Changing a nanobody against cysteine-rich DPF motif domain-containing protein 1

The target was cysteine-rich DPF motif domain-containing protein 1: MTPRSGGTFACSFCSLKEHYDYKGTRPPFARQLVYLEECYVMKDPFSLPSRGEVLVLGGDCSTCGHAVCLGCSIFYTKRFCPKCASSNMHNLPNKLHGKISKLSTKQADF

The starting nanobody, numbered sequentially along its chain, was: EVQLVESGGGLVQPGGSLRLSCAASGRTSNIEIVGWFRQAPGKGRELVASIKRIDDSTYYPDSVEGRFTISRDNAKRMVYLQMNSLRAEDTAVYYCAARVRLGADYPLVYWGQGTQVTVSS

Here is the predicted structure of the unmutated complex.
Amino acid sequence: MTPRSGGTFACSFCSLKEHYDYKGTRPPFARQLVYLEECYVMKDPFSLPSRGEVLVLGGDCSTCGHAVCLGCSIFYTKRFCPKCASSNMHNLPNKLHGKISKLSTKQADF
Amino acid sequence: EVQLVESGGGLVQPGGSLRLSCAASGRTSNIEIVGWFRQAPGKGRELVASIKRIDDSTYYPDSVEGRFTISRDNAKRMVYLQMNSLRAEDTAVYYCAARVRLGADYPLVYWGQGTQVTVSS
Repeated sequence: MTPRSGGTFACSFCSLKEHYDYKGTRPPFARQLVYLEECYVMKDPFSLPSRGEVLVLGGDCSTCGHAVCLGCSIFYTKRFCPKCASSNMHNLPNKLHGKISKLSTKQADF
Repeated sequence: EVQLVESGGGLVQPGGSLRLSCAASGRTSNIEIVGWFRQAPGKGRELVASIKRIDDSTYYPDSVEGRFTISRDNAKRMVYLQMNSLRAEDTAVYYCAARVRLGADYPLVYWGQGTQVTVSS
């Protein structure tokens, strides 16, 4: 029994919905990890006992604040959802523009 | 989604052997790793064997290494746990579990209902 807050992570841009064990930059059960942003993480039950490996589900968009999974977002110094990545495309490296366009097209489909 | 059904549990004498089976059905192509966990009364659930889909690499904790062997048969969608040289401390409910690729399905980890293994004279 731990006093830690967990919850349900739900991506704002797809159907991913999963339990998370920790939200933040320094999961106490994985001392070797320090994230650049607050992440939603769950413990990996298949992790070796000495490794404390985790599954990172996603984070919050740095611009709009909506929860977004890794598959629906772009990370470059900060996390961006598809809409906010498109709005900020000129500040993002050219190599990401193709991925951003694909994410935005998916969101706009019908 | 994935369904997992364990079988093969039972009563066995110390030093004996038992083979557990885990039948997987549903969208099994998204599974990245399968394993066996056990839970003795009053204790937490512990991983005792796992096998990765991509390269068949395996893991065993020290408590069972050399005695337990995980294997799989993709054509039959089966995962097996061969347990040899069983000891009283191996008595537990054994669970099959699978973790799927992120974004493929919800939830990310699937569990079977468990099968009882009792090692007793």

All structures and shifts in binding described here were predicted by computation, and none was measured.

Mutant 1. The binder's Gly35, in CDR1, was changed to Asn. The glycine had only grazed the target's Phe46. Here is what the change did to this binder: it lowered predicted affinity. The mutant could not be placed reliably on the target, but a side chain here may have crowded the space occupied by that ring. The starting design remained the running best.

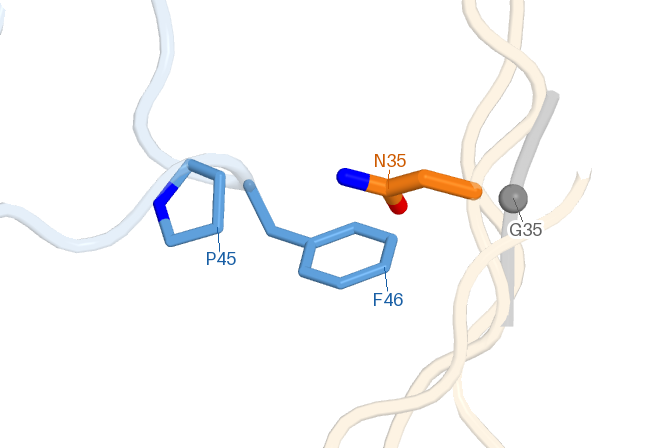
Gly35 to Asn is overlaid on the earlier pose, with the old side chain gray, the new one orange, and target Pro45 and Phe46 blue. Only one of the repeated predictions is pictured each time, with dashes for its possible hydrogen bonds; a bond that most other predictions lack is treated as absent in the text.

Mutant 2. Two CDR3 changes came together, Ala97 to Phe and Tyr106 to Glu. Ala97 had rested against target Phe46, and Tyr106 against target Lys17 and Glu18. Modelled binding of the target deteriorated, and neither change was kept. No dependable pose emerged. Excess bulk at 97 or an acid near target Glu18 could each have been responsible.

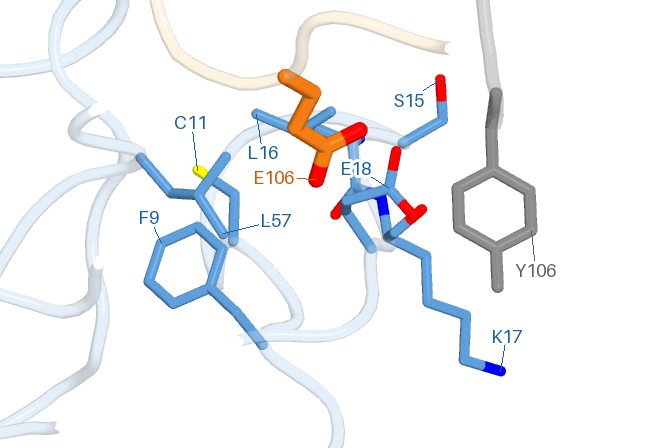
Tyr106 to Glu is overlaid on the earlier pose near target Leu16, Lys17 and Glu18.

Mutant 3. Arg99 to His replaced a CDR3 residue that had formed a salt bridge with target Asp44 and leaned on target Phe46. Predicted binding stayed about where it was, so the running best kept arginine. The histidine's contacts were uncertain. Since histidine is mostly uncharged at neutral pH, the result hinted that the salt bridge was dispensable.

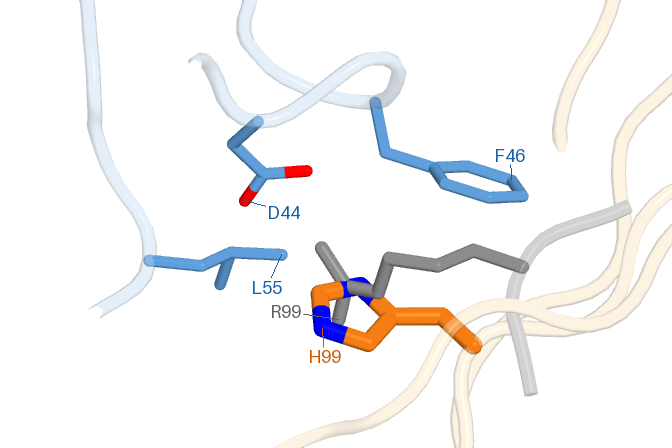
Arg99 to His is shown with target Asp44, Phe46 and Leu55.

Mutant 4. Arg99 to Val was paired with Leu102 to Ile in CDR3. Arg99 had contacted target Asp44 and Phe46, while Leu102 had brushed target Val56, Leu57 and Leu70. Weaker binding was computed for the pair, and it was dropped. There was no trustworthy structure to explain why. Both new side chains branch next to the backbone, which may have altered the loop's shape.

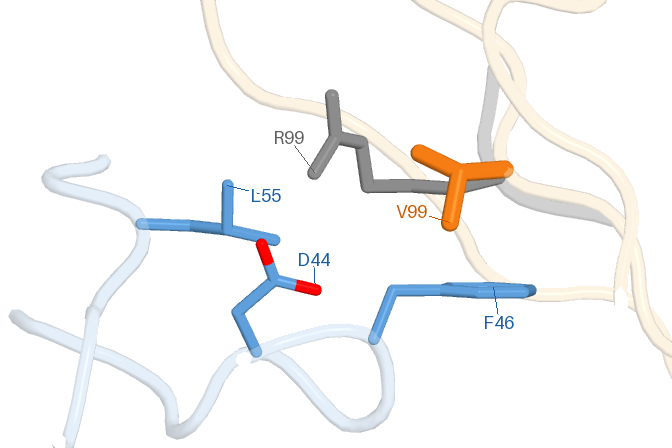
Arg99 to Val is overlaid on the earlier pose beside target Asp44, Phe46 and Leu55.

Mutant 5. Ile33 to Phe enlarged a CDR1 side chain that had touched target Phe46. Relative to the running best, the change made little difference to the predicted association, and Ile33 stayed. The new ring also touched Phe46 and found no further partner, suggesting that either hydrophobic residue could do this job.

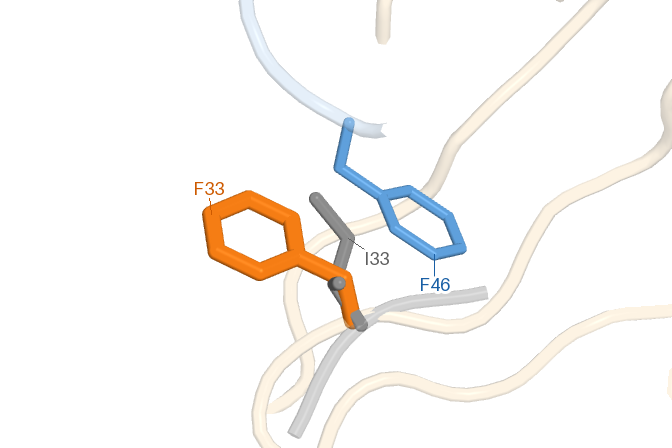
Ile33 to Phe is shown with target Phe46.

Mutant 6. Tyr106 to Phe removed the hydroxyl from the ring that had lain against target Lys17 and Glu18. This counted as a predicted upgrade to binding, and the mutant became the running best. The ring now sat among target Leu57, Cys69, Leu70 and Gly71. The binder's Pro107, Leu108 and Val109 also gained contacts with target Leu55, Leu16 and Phe46, respectively. Without a polar group to bury, the ring probably settled more easily into this nonpolar patch, drawing the loop along.

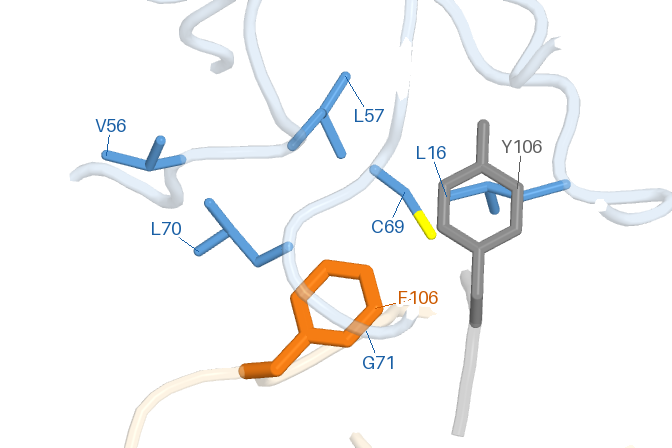
Tyr106 to Phe is shown with the old binder overlaid on the new pose, near target Leu57, Cys69, Leu70 and Gly71.

Mutant 7. Gly35 to Leu was combined with Arg99 to Leu. Both old residues had bordered target Phe46, and the arginine had paired with target Asp44. What these changes did to the binder was to lower its predicted affinity sharply, and both were discarded. No clear pose was found. Crowding at 35 would agree with mutant 1, although Leu99 may have contributed.

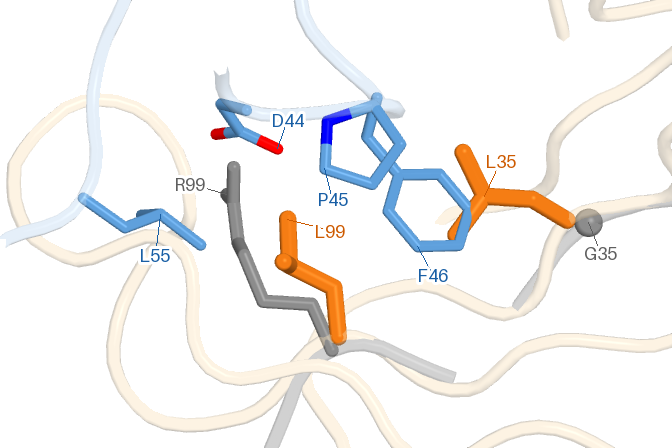
Arg99 to Leu and Gly35 to Leu are overlaid on the earlier pose near target Asp44, Pro45, Phe46 and Leu55.

Mutant 8. Ala98 to Ser and Arg99 to Thr put two small polar residues into CDR3. Ala98 had scarcely reached target Phe46, while Arg99 had engaged both it and target Asp44. Predicted binding after these changes deteriorated greatly, leaving the running best in place. The new contacts could not be established. Hydroxyls may have been poor neighbours for the target's ring, but the two effects could not be separated.

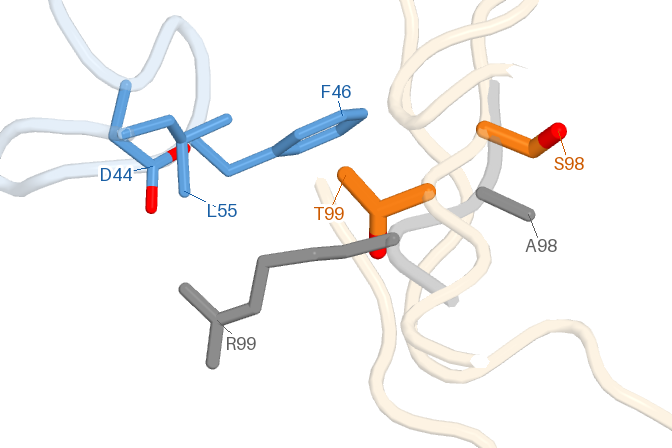
Arg99 to Thr and Ala98 to Ser are shown with target Asp44, Phe46 and Leu55.

Mutant 9. The changes were Ala97 to Glu and Phe106 to Glu. Ala97 had touched target Phe46, and Phe106 had covered target Leu57, Cys69, Leu70 and Gly71. Modelled binding went down steeply, and the pair was rejected. The pose was unresolved, but both sites had been nonpolar, and removing water from a carboxylate without supplying a partner was a likely cost.

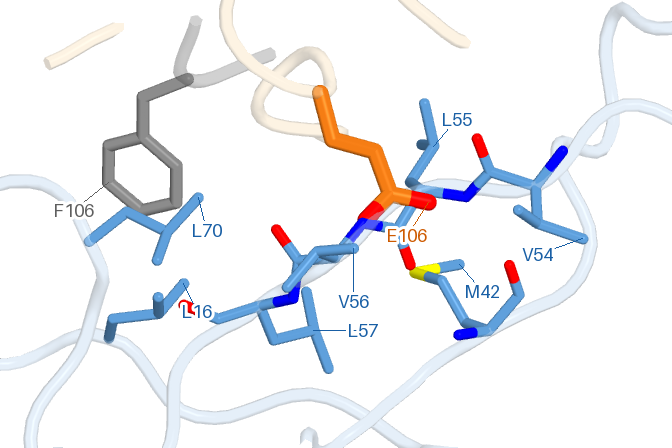
Phe106 to Glu is overlaid on the earlier pose near target Leu16, Leu55, Leu57 and Leu70.

Mutant 10. Pro107 to Arg and Leu108 to Arg altered CDR3 residues that had rested on target Leu55 and Leu16, respectively. Much tighter binding was computed, and both changes entered the running best. Each arginine kept its predecessor's partner. The binder's Phe106 traded target Leu57 for Leu16, and its Val109 lost target Phe46. No new salt bridge appeared, so the contacts did not explain so large a gain. Replacing the rigid proline may have let the loop relax.

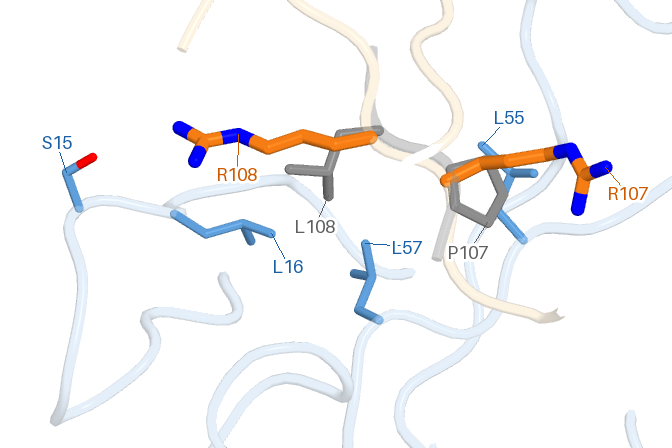
Leu108 to Arg and Pro107 to Arg are shown with target Ser15, Leu16, Leu55 and Leu57.

Mutant 11. Gly35 to Leu and Ala98 to Leu enlarged two residues that had only skimmed target Phe46. Relative to the running best, they greatly weakened the predicted association and were not kept. No convincing complex emerged. As in mutants 1 and 7, a side chain at 35 accompanied a loss, suggesting that there was little spare room around the target's ring.

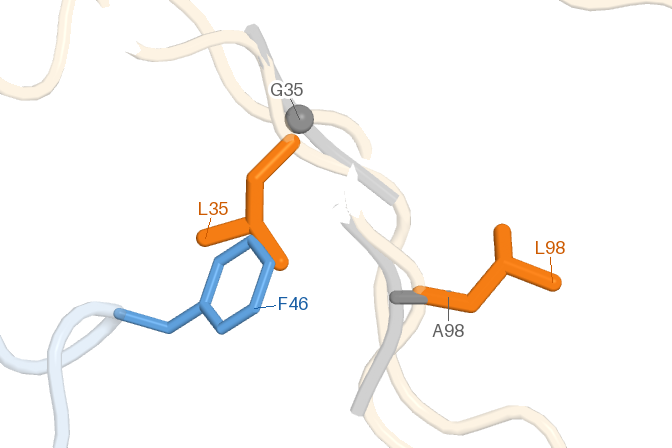
Ala98 to Leu and Gly35 to Leu are overlaid on the earlier pose beside target Phe46.

Mutant 12. Phe106 to Tyr and Arg108 to Leu restored two starting residues. Phe106 had touched target Leu16, Cys69, Leu70 and Gly71, and Arg108 had touched target Leu16. The pair amounted to a roughly neutral change in predicted binding, so the running best stood. Tyr106 held the same patch apart from Leu16, Leu108 kept that leucine, and the binder's Val109 regained target Phe46. This mutant differed from the start only by Arg107, which pointed to that residue as the main source of the gain in mutant 10. With it present, tyrosine apparently could occupy the patch too.

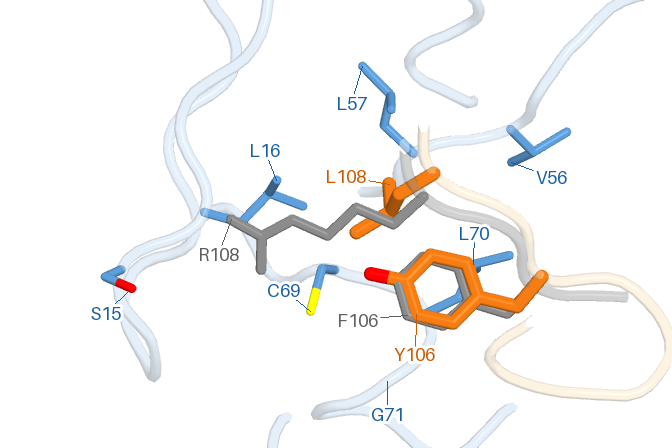
Phe106 to Tyr and Arg108 to Leu are shown with target Leu16, Cys69, Leu70 and Gly71.

Mutant 13. Arg99 to Ile came with Arg108 to Trp. Arg99 had contacted target Asp44 and Phe46, and Arg108 only target Leu16. Here is what the pair did: it raised predicted affinity, giving a new running best. Ile99 gave up the salt bridge and lay against target Phe46 and Leu55. Trp108 spread across target Phe9, Leu16, Lys17, Glu18 and Leu57, while the binder's Glu1, Leu102 and Phe106 picked up target Phe110. Broader nonpolar contact probably outweighed the lost charge pair.

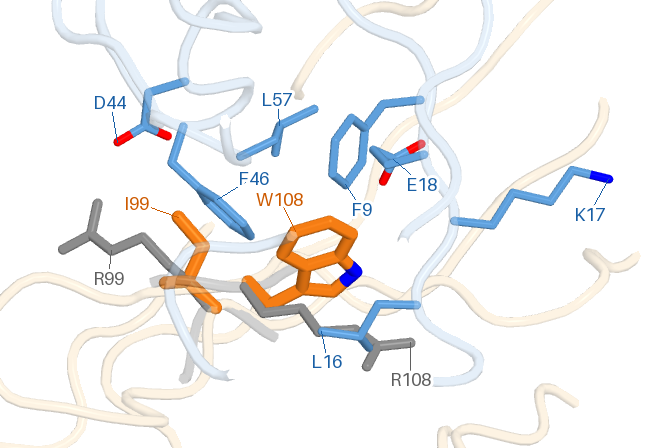
Arg108 to Trp and Arg99 to Ile are shown with target Phe9, Leu16, Asp44, Phe46 and Leu57.

Mutant 14. Trp108 to Arg removed the indole that had spanned target Phe9, Leu16, Lys17, Glu18 and Leu57. Computed binding of the target deteriorated, so tryptophan stayed. The arginine reached only Leu16, and the binder's Glu1, Leu102 and Phe106 all lost target Phe110. This single change isolated a benefit of Trp108, whose broad, flat ring presumably covered the surface better than a flexible, charged chain.

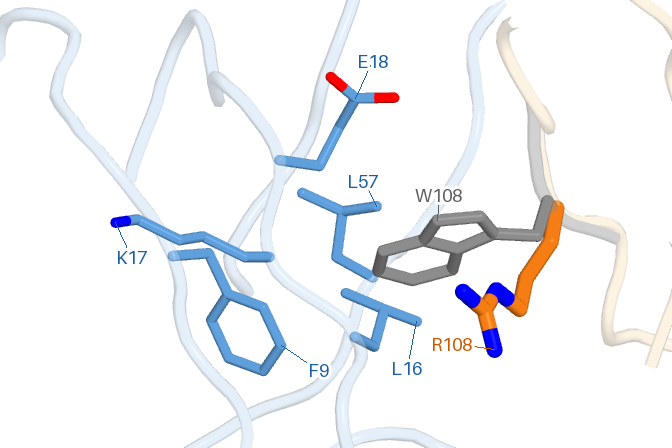
Trp108 to Arg is shown with target Phe9, Leu16, Lys17, Glu18 and Leu57.

Mutant 15. Phe106 to Trp was joined by Tyr110 to Glu in CDR3. Phe106 had touched target Leu16, Cys69, Leu70, Gly71 and Phe110, and the binder's Tyr110 had hydrogen-bonded to the backbone of target Phe110. The pair was a large downgrade to predicted binding and was set aside. Trp106 exchanged target Phe110 for Leu57, and Glu110 found no lasting partner. The binder's Glu1 and Leu102 also lost target Phe110, and its Trp108 lost target Phe9. Either the larger ring or the new acid may have dislodged the target's C-terminal end.

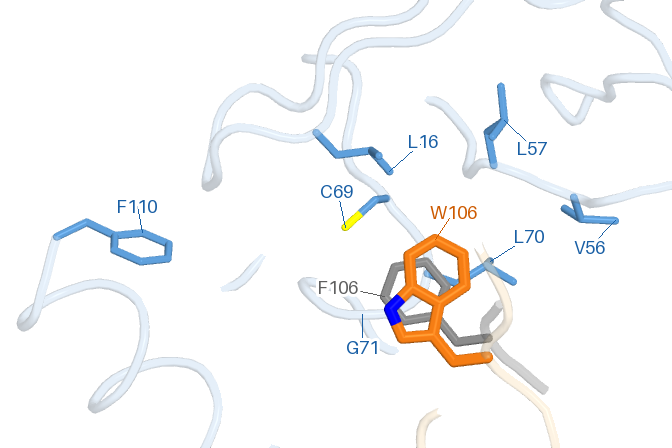
Phe106 to Trp is shown with target Leu16, Leu57, Cys69, Leu70 and Phe110.

Mutant 16. Ile99 to Arg restored the original residue where isoleucine had met target Phe46 and Leu55. Predicted binding went far down, and Ile99 was retained. The mutant had no reliable pose. Arginine had served in earlier designs, so its cost probably depended on its neighbours: the loop arrangement with Trp108 may have required a compact, nonpolar residue at 99.

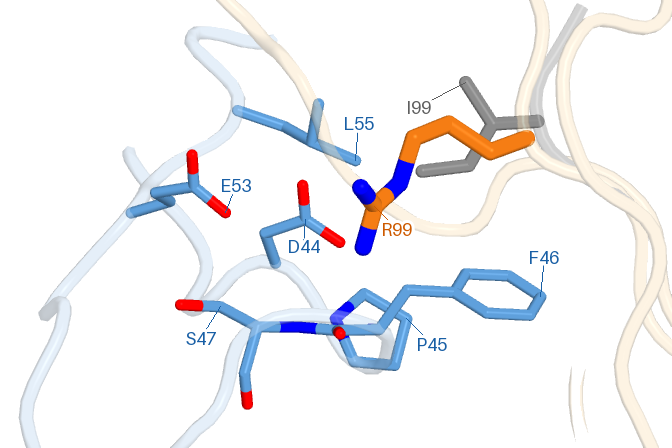
Ile99 to Arg is overlaid on the earlier pose near target Asp44, Phe46 and Leu55.

Mutant 17. Trp108 to Arg was combined with Tyr110 to Phe. Trp108 had covered the surface around target Phe9 and Leu16, and Tyr110 had hydrogen-bonded to the target's backbone at Phe110. Relative to the running best, the changes weakened the modelled association, and neither was adopted. Arg108 touched only target Leu16, and the binder's new Phe110 made no persistent contact. Its Phe106 lost target Phe110, and its Val109 lost target Leu55. The decline resembled that from Trp108 to Arg alone, leaving the hydrogen bond's worth unclear.

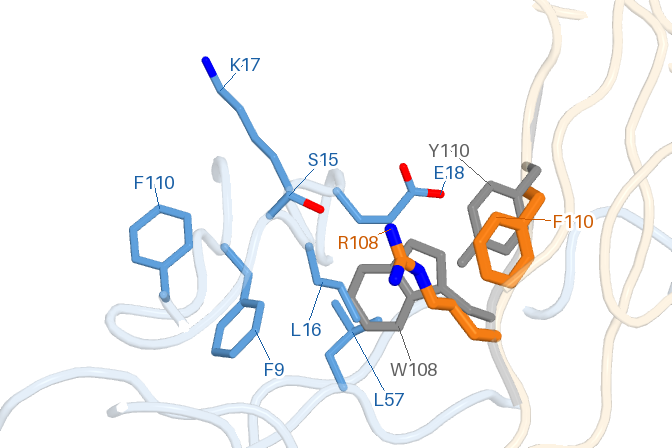
Trp108 to Arg and Tyr110 to Phe are shown with target Phe9, Leu16, Glu18, Leu57 and Phe110.

The best design overall was mutant 13, predicted to bind far better than the start and modelled in a well-defined pose. It carried Arg99 to Ile, Tyr106 to Phe, Pro107 to Arg and Leu108 to Trp: EVQLVESGGGLVQPGGSLRLSCAASGRTSNIEIVGWFRQAPGKGRELVASIKRIDDSTYYPDSVEGRFTISRDNAKRMVYLQMNSLRAEDTAVYYCAAIVRLGADFRWVYWGQGTQVTVSS

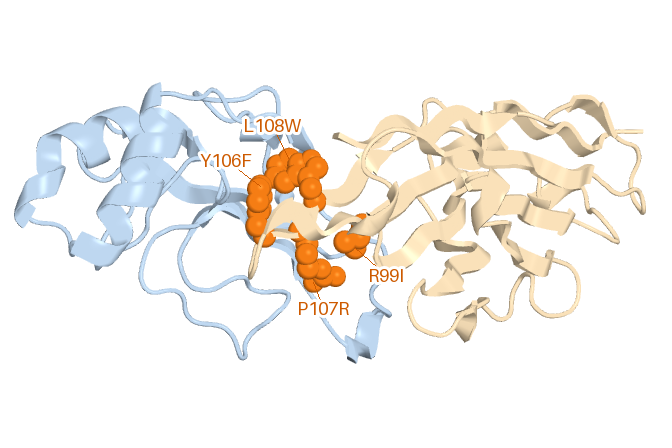
The final complex shows the target in pale blue and the binder in pale orange, with side chains that differ from the start as orange spheres.

For this target, the predictions favored a close, largely nonpolar fit around its Pro45 and Phe46. The binder's Ile33, Phe37, Leu47, Ser50, Ala97 and Ile99 surrounded the phenylalanine, while its Phe37, Val109 and Trp111 met the proline. The predicted gains came from CDR3: a phenyl ring at 106 against target Cys69, Leu70 and Gly71, arginine in place of proline at 107 beside target Leu55, and a broad aromatic at 108 over target Phe9, Leu16 and Leu57, supported by isoleucine at 99.

The predictions also favored keeping the binder's Gly35 and avoiding Arg99 alongside Trp108, despite the salt bridge it once offered. With less certainty, because these changes came in pairs, they favored keeping Tyr110 and avoiding bulky or polar residues at 97 and 98, acids at 106 and 110, and tryptophan at 106.